Researcher: The target is the topology modulation protein from Roseibium, possibly just one domain of it: MLAGTPKLKIAVIGSPGSGKTYLAHLLADALCLPLYSLDSLYFDKNWEEPTWQDWSARHDKLLTRPCWIIEGNNLPTLKNRVAASDIVVLFDLPPWLCCLRILRRWIRYRHDPRPGMPEGCTERLDLPFLMRAWKYRTLYLPFCTETCRQHLPDERIVVIRKKSELPHALKTISSLSGVECSASPQFQSGI

The starting binder is a nanobody: QVQLQESGGGSVQAGGSLRLSCVASGSTSNIFLMDWYRQAPGKQRELVAGIGDDGSTLYGDFVKGRFTISRDNAKNTVYLQMDSLKPEDTAVYYCAAISSRPGRGDDGYWGHGTQVTVSS

Predicted complex (target, then binder):
């Protein structure tokens, strides 16, 4: 089955521990789109504290590529990213569940990190990281939601509130993209 | 650490106006966004308005042009001018700030809230 490479731009946003990285990988495989993590964009070895100008320029240059899936939050760049997106996937999971997933991942990998573990998926347990997950629904999500609504029609905003919605969300995104998947997505149980 | 102090709340009759102020103090150099939220009894906290460090603004749908957010960067102060107030605008109004550094995570802060009461 020949799958086209659509000119499609998908932003995936949500709390730490929400499962957004997992879905982003499923989408990249299913749609044959390049996947970019904002964490990878940020962590050049010479960039402990980049200038706002340099950061914004890197981010905005990425948006000019013909197709992408960009996973990550970074609120100051969100407006430009959403404005460039054809579809936004927004995770709205309970804070306690996101924090639980962070803790379970940390317990699982704190002593014996496996080879091939993505740098962006390294789960270091610290209080600021947990506080961001805890505060996400109340402080960050309303801004994300309003930003999305100002730039995209509601049918282009895919909100995920339960992990059981992931298979349906993938089908919805594929339908919106006009891409017929050549292979069924492989879903893995989370948490 | 950022501390937020709201002022300007009070009681007003329907159709009246109020101006809320929020002063940010502490580590204010990285504040990207200052917002107003509101929470009525028994309801979820909802975004009223936000203003970025570039002057861009965002309003909740229920505002419908009745409220105006503005910012004085020299004073690290954000204002919410509320006109044509209705009884359903009665709520505690909270200032919020999000600080961000390029290439780092965002941190969010809440004020203590100021009561707005609109009588019919």
């Amino acid at each position: 089955m020949l799958a086209g490479t659509p000119k499609l731009k998908i932003a995936v946003i949500g709390s730490p521990g929400s499962g957004k990285t997992y879905l982003a990988h499923l989408l990249a495989d299913a749609l044959c789109l390049p996947l970019y993590s904002l964490d990878s964009l940020y962590f050049d070895k010479n960039w402990e504290e980049p200038t706002w100008q340099d950061w914004s320029a890197r981010h905005d240059k990425l948006l000019t590529r013909p197709c992408w899936i960009i996973e990550g939050n970074n609120l100051p760049t969100l407006k430009n990213r959403v404005a460039a997106s054809d579809i936004v996937v927004l995770f709205d999971l309970p804070p306690w569940l996101c924090c639980l997933r962070i803790l379970r991942r940390w317990i699982r990998y704190r002593h014996d990190p496996r080879p091939g573990m993505p740098e962006g998926c390294t789960e270091r347990l610290d209080l600021p990281f947990l506080m961001r997950a805890w505060k996400y629904r109340t402080l960050y999500l309303p801004f994300c939601t309003e930003t999305c609504r100002q730039h995209l029609p509601d049918e282009r905003i895919v909100v995920i509130r339960k992990k059981s919605e992931l298979p349906h969300a993938l089908k919805t995104i594929s339908s919106l993209s006009g891409v017929e998947c050549s292979a069924s997505p492989q879903f893995q149980s989370g948490i | 650490q950022v501390q937020l102090q709201e002022s300007g709340g009070g009681s007003v009759q329907a159709g009246g106006s109020l101006r809320l102020s929020c002063v940010a103090s502490g580590s204010t150099s990285n504040i990207f966004l200052m917002d107003w939220y509101r929470q009525a009894p028994g309801k979820q906290r909802e975004l009223v308005a936000g203003i970025g460090d570039d002057g861009s603004t965002l309003y909740g749908d229920f505002v419908k042009g009745r409220f105006t957010i503005s910012r004085d960067n020299a004073k690290n102060t954000v204002y919410l001018q509320m006109d044509s107030l209705k009884p359903e605008d009665t709520a505690v109004y909270y200032c919020a700030a999000i600080s961000s550094r390029p290439g780092r995570g965002d941190d969010g802060y809440w004020g203590h809230g100021t009561q707005v009461t609109v009588s019919s």

How does it sit?

Modeller: Every structure and effect here is computed rather than measured, and numbering runs sequentially along each chain. The nanobody lies across several target helices and neighbouring loops. In CDR1, F32 rests against target L75, P76 and F143, and L33 also meets F143. CDR2's L58 touches F143, E146 and Q150. In CDR3, P102 nestles against target P50, T51, W52 and W55, while D106 and G108 hydrogen-bond to L75, K135 and Y140 between them. Framework residues join in, with D61 close to the similarly charged target E146.

Researcher: Consider G103M/G108I. Does it raise, lower or preserve predicted binding?

Modeller: It lowers it sharply, leaving no reliable pose. In the starting design, CDR3's G103 grazes target Y42, F43 and W55, and the G108 backbone hydrogen-bonds to K135 and Y140. Glycine permits close approaches and unusual bends, so either bulky replacement could disrupt the loop.

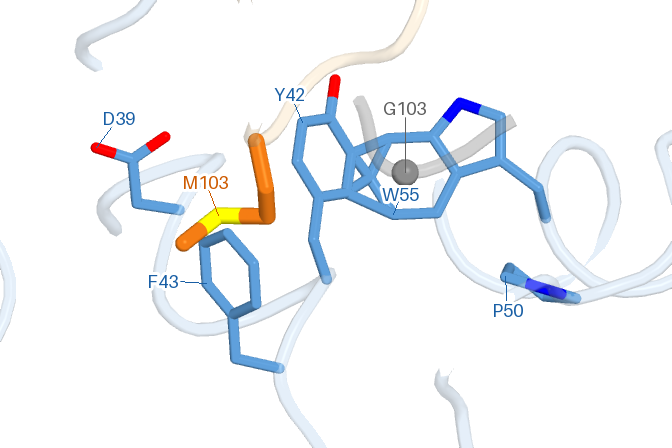
G103M overlaid on the earlier pose near target Y42, F43 and W55, with the old side chain gray, the new one orange and target residues blue. Dashes in these pictures mark polar contacts in a single prediction; the text goes by what most predictions agree on, which may be fewer bonds.

Researcher: Up, down or flat: predicted binding after L58M/R104G?

Modeller: Up, making this the best design so far. In CDR3, R104 only brushes target N74, whereas G104 makes a backbone hydrogen bond to it, perhaps because the loop settles closer. M58 keeps target F143 and E146 but loses Q150. Binder Y37 gains contacts with T138 and L139, and D61 no longer sits by E146. Neither substitution can take sole credit.

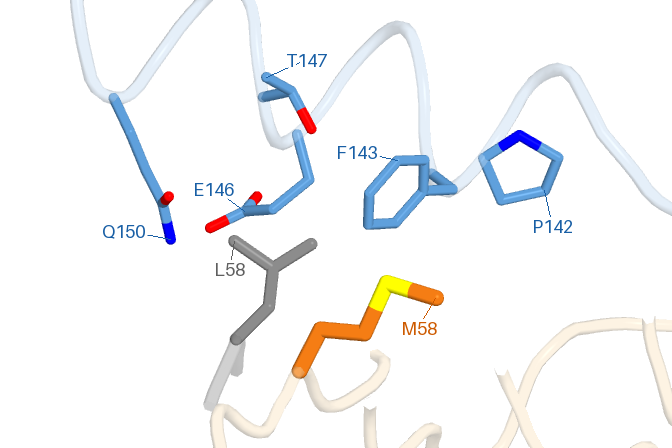
L58M beside target F143, E146 and Q150.

Researcher: What does L33P/S100D do to predicted affinity?

Modeller: It reduces it greatly, and the placement becomes uncertain. Binder L33 normally leans on target F143, and S100 on W52 and P76. Proline may distort CDR1, while aspartate would bring a charge against two largely nonpolar rings.

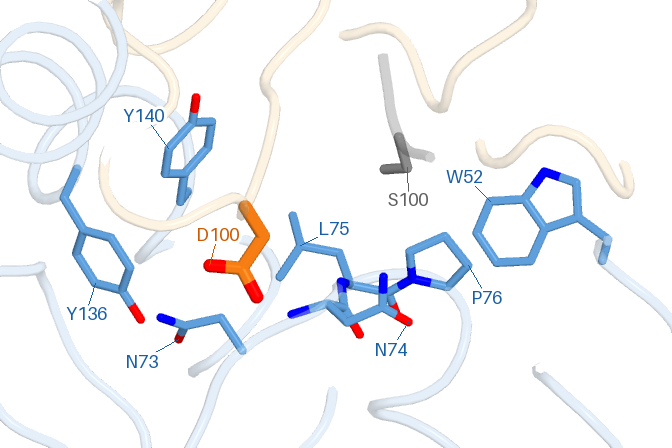
S100D overlaid on the earlier pose near target W52 and P76.

Researcher: Is G103A/D107G a predicted improvement over the best design so far?

Modeller: No, it is a big step backward, with no dependable pose. In CDR3, D107 forms a salt bridge with target R132, which glycine cannot supply. Alanine at 103 might also constrain the loop near target Y42, W55 and N74, though the two effects can't be separated.

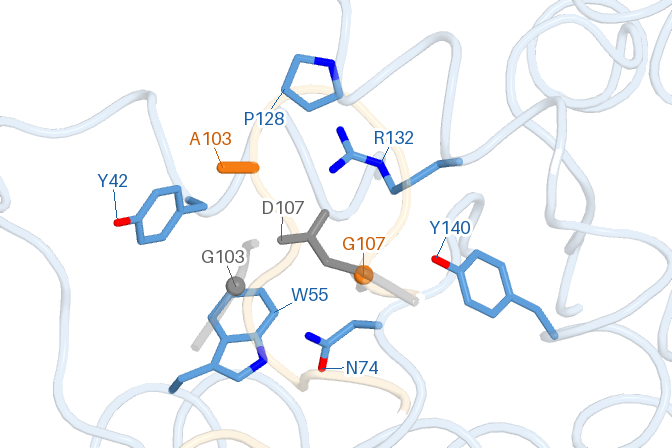
D107G and G103A overlaid on the earlier pose near target R132, Y42, W55 and N74.

Researcher: Would S56D/G105P help or hurt the modelled interaction?

Modeller: Help, and both substitutions carry forward. CDR2's S56 has no consistent partner, but D56 forms a salt bridge with target K79. In CDR3, a glancing contact with target R132 becomes real packing when proline replaces G105. The ring may also steady the loop.

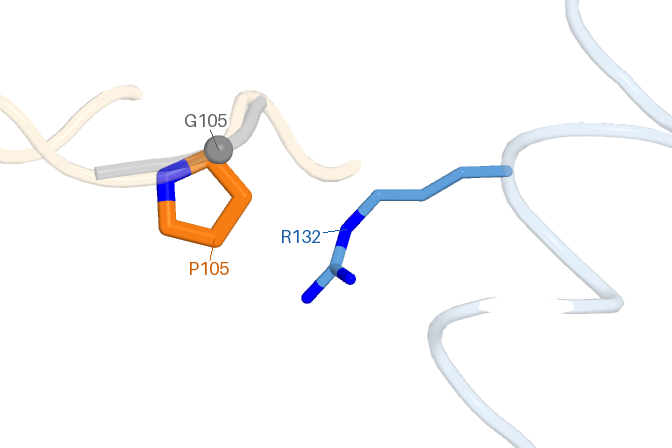
G105P next to target R132.

Researcher: Take I98L/R101L. Is predicted binding raised, lowered or preserved?

Modeller: Lowered a great deal, with no convincing pose. CDR3's I98 fits against target L75, L139 and Y140, and leucine's different branching may spoil that fit. The R101 backbone hydrogen-bonds to target N74. Leucine could in principle keep that bond, so the contacts don't fully explain the loss.

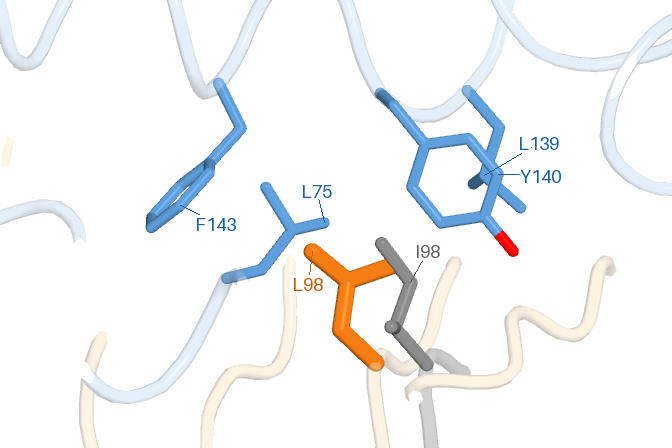
I98L among target L75, L139, Y140 and F143.

Researcher: With S29G/N30F, does predicted binding go up, down or stay flat?

Modeller: Up, so this becomes the best design so far. In CDR1, N30 scarcely reaches target W52, while F30 packs against it, a natural pairing of aromatic rings. Binder P102 also gains contact with target E49. Position 29 has no lasting contact either way, although glycine could help indirectly.

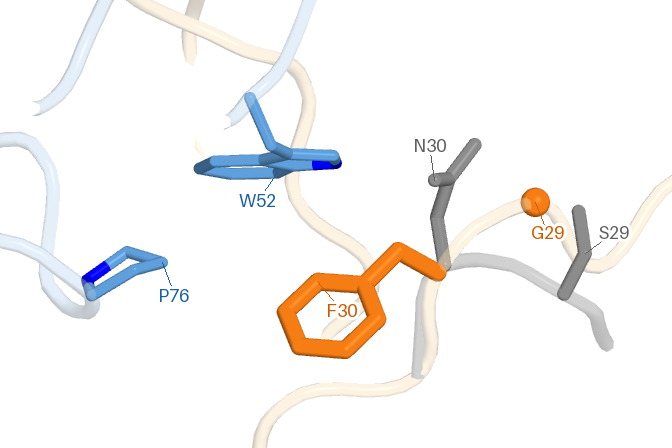
N30F and S29G near target W52 and P76.

Researcher: How does F30L/S100I affect predicted affinity?

Modeller: It reduces it markedly. Both binder positions lose target W52, with I100 retaining only P76. Binder R101 loses its salt bridge to E49 and its backbone bond to N74, and P102 lets go of E49. New bonds from G103 to target Y42 and from D106 to R132 apparently can't compensate.

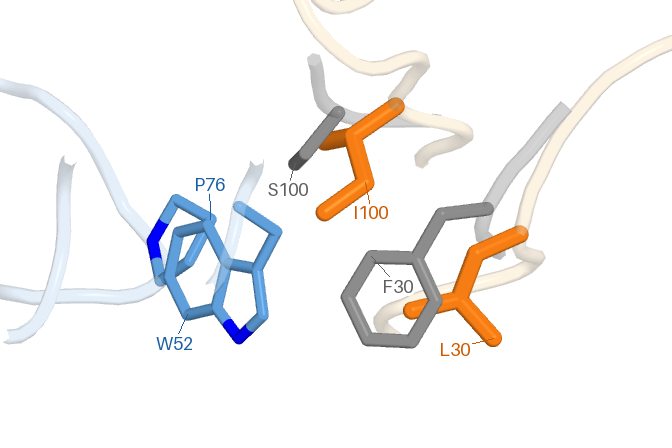
S100I and F30L near target W52 and P76.

Researcher: Is L33I/R101P expected to bind better than the best design so far?

Modeller: No, far worse, and no clear pose emerges. Proline at 101 removes the charge that pairs with target E49. It also lacks a backbone NH and restricts the chain, which could disturb the bond to N74. Isoleucine at 33 may fit target F143 less well than leucine.

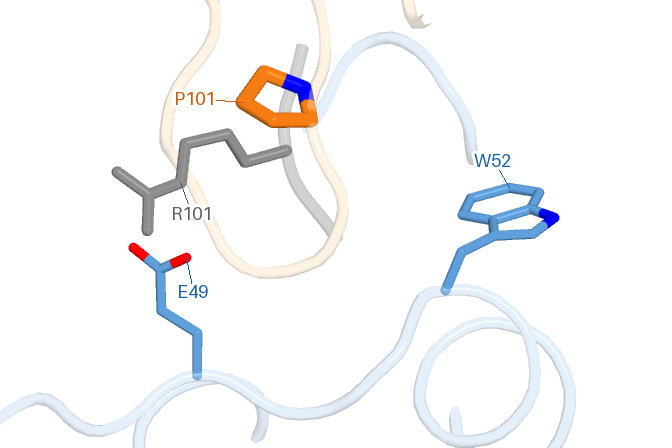
R101P near target E49 and W52.

Researcher: Should D35E/Y109R help or hurt, according to the prediction?

Modeller: Hurt, badly, with no trustworthy placement. CDR1's D35 and CDR3's Y109 only skim target L139, so their contacts say little about why. They may support the nanobody's own loops, or long charged side chains may be unwelcome by this hydrophobic patch.

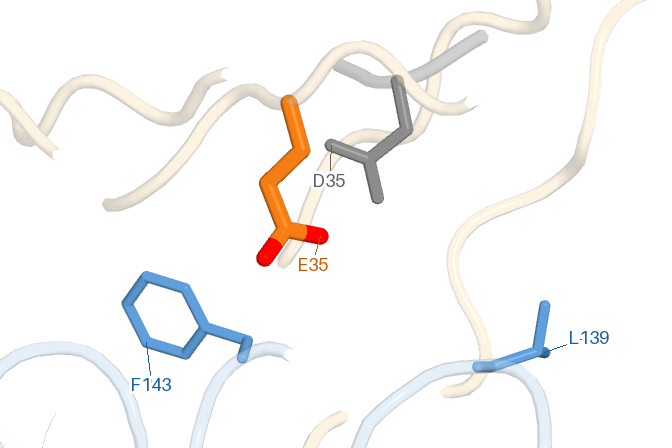
D35E near target L139 and F143.

Researcher: Consider F30N/S100V. Does it raise, lower or preserve modelled binding?

Modeller: It lowers it substantially. Binder N30 loses target W52, although V100 still touches both W52 and P76. R101 loses its backbone bond to N74, and Y37 trades packing on target T138 and L139 for P142. That suggests a subtly shifted interface.

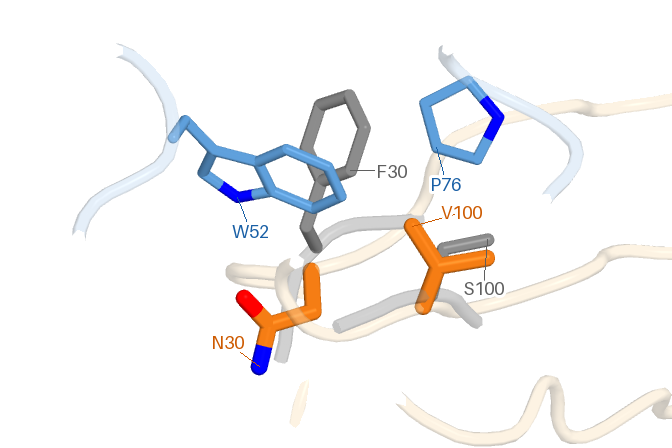
S100V and F30N near target W52 and P76.

Researcher: Up, down or flat for predicted binding with D56S/G103R?

Modeller: Down. Serine at 56 gives up the salt bridge with target K79. R103 makes fuller contact than glycine, lying against target Y42, F43, P50 and W55. However, binder R101 loses its bonds to E49 and N74, and P102 loses E49, so the added bulk may displace its neighbours.

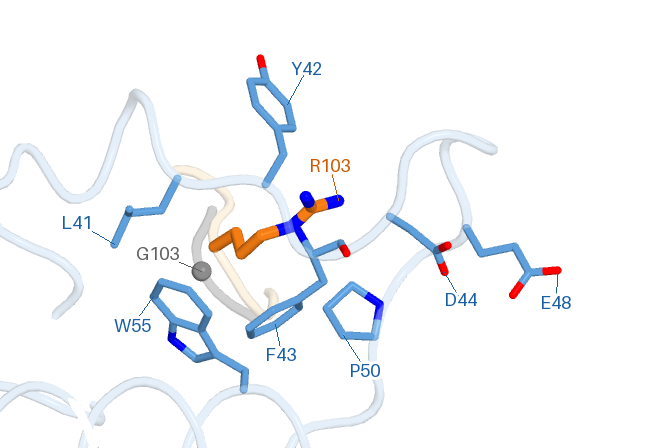
G103R among target Y42, F43, P50 and W55.

Researcher: What happens to predicted affinity with S100W/R101L?

Modeller: It falls steeply, and the pose is unresolved. Tryptophan probably needs more room than S100 occupies beside target W52 and P76. Leucine at 101 cannot form the salt bridge with target E49. Either could be responsible.

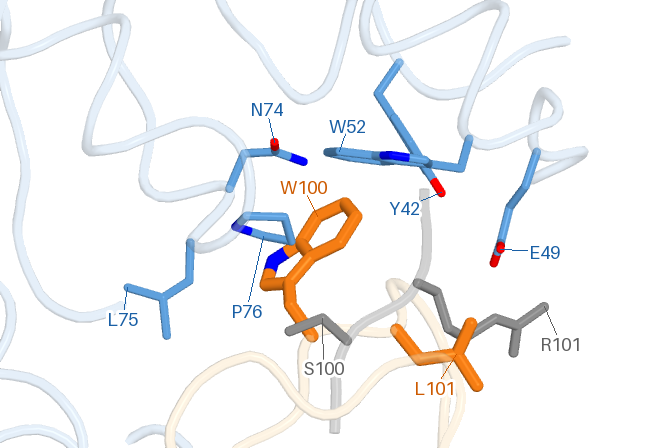
S100W and R101L near target E49, W52, N74 and P76.

Researcher: Is F30N/P105G predicted to improve on the best design so far?

Modeller: No, it is a step backward. Binder N30 has no stable contact with target W52, and G105 only grazes R132. S100 also loses W52, and P102 loses E49. The drop is smaller than with F30N/S100V, hinting that valine carries a cost of its own in that mutant.

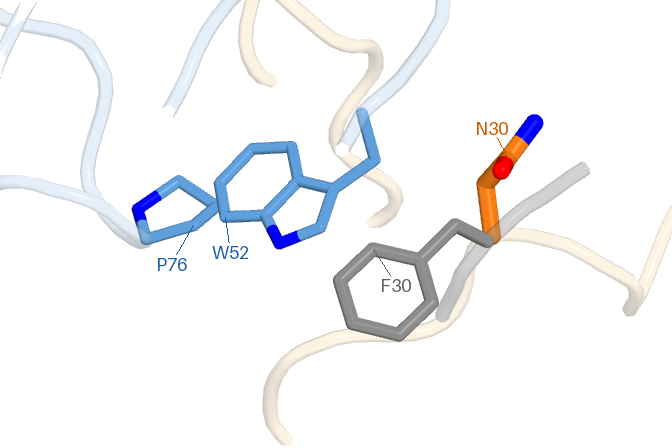
F30N near target W52 and P76.

Researcher: Would F32L/S100I help or hurt predicted binding?

Modeller: Hurt, severely, leaving no credible pose. Binder F32 spans target L75, P76 and F143, which the smaller leucine may struggle to do. Isoleucine could also crowd the space S100 occupies by W52 and P76.

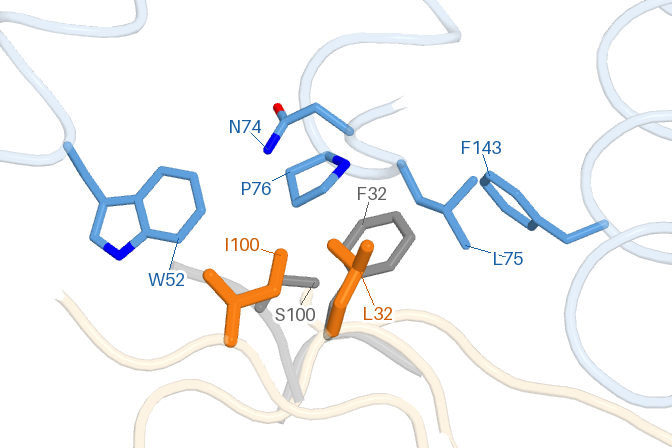
S100I and F32L overlaid on the earlier pose near target W52, L75, P76 and F143.

Researcher: Which design comes out best overall?

Modeller: The one carrying S29G/N30F/S56D/L58M/R104G/G105P. It has a confidently modelled interface and is predicted to bind far better than the start: QVQLQESGGGSVQAGGSLRLSCVASGSTGFIFLMDWYRQAPGKQRELVAGIGDDGDTMYGDFVKGRFTISRDNAKNTVYLQMDSLKPEDTAVYYCAAISSRPGGPDDGYWGHGTQVTVSS

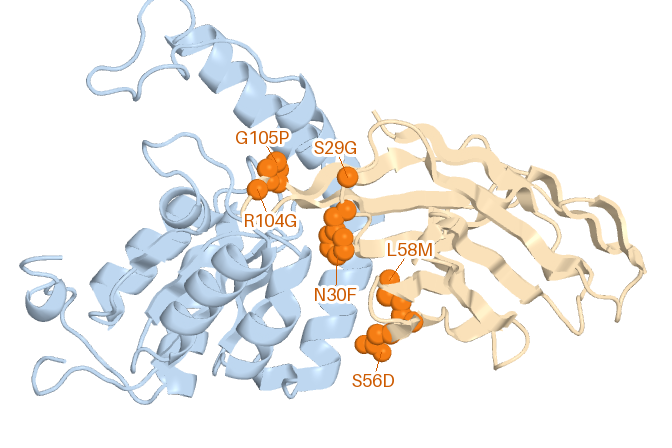
The final complex, with the target pale blue, the binder pale orange and side chains that differ from the start as orange spheres.

Researcher: So what does this target want from a binder?

Modeller: The predictions favor aromatic and hydrophobic cover for its nonpolar surface: binder F30 and P102 on target W52, F32 on L75, P76 and F143, L33 and M58 on F143, and I98 on L75 and Y140. Framework Y37 and W110 cover target T138 and L139.

They also favor complementary charges, with binder D54 and D56 at target K79, R101 at E49, and D107 at R132. CDR3 seems to need a particular shape, with small residues at 100 and 103, proline at 105, and G104, D106 and G108 placed to hydrogen-bond along target N74, L75, K135 and Y140.

They argue against enlarging S100 or the CDR3 glycines, removing those paired charges, or swapping aromatics at 30 and 32 for smaller residues. Even conservative changes at 33, 35 and 98 appear in much poorer mutants. Since every mutant pairs substitutions, each single-position preference remains an inference.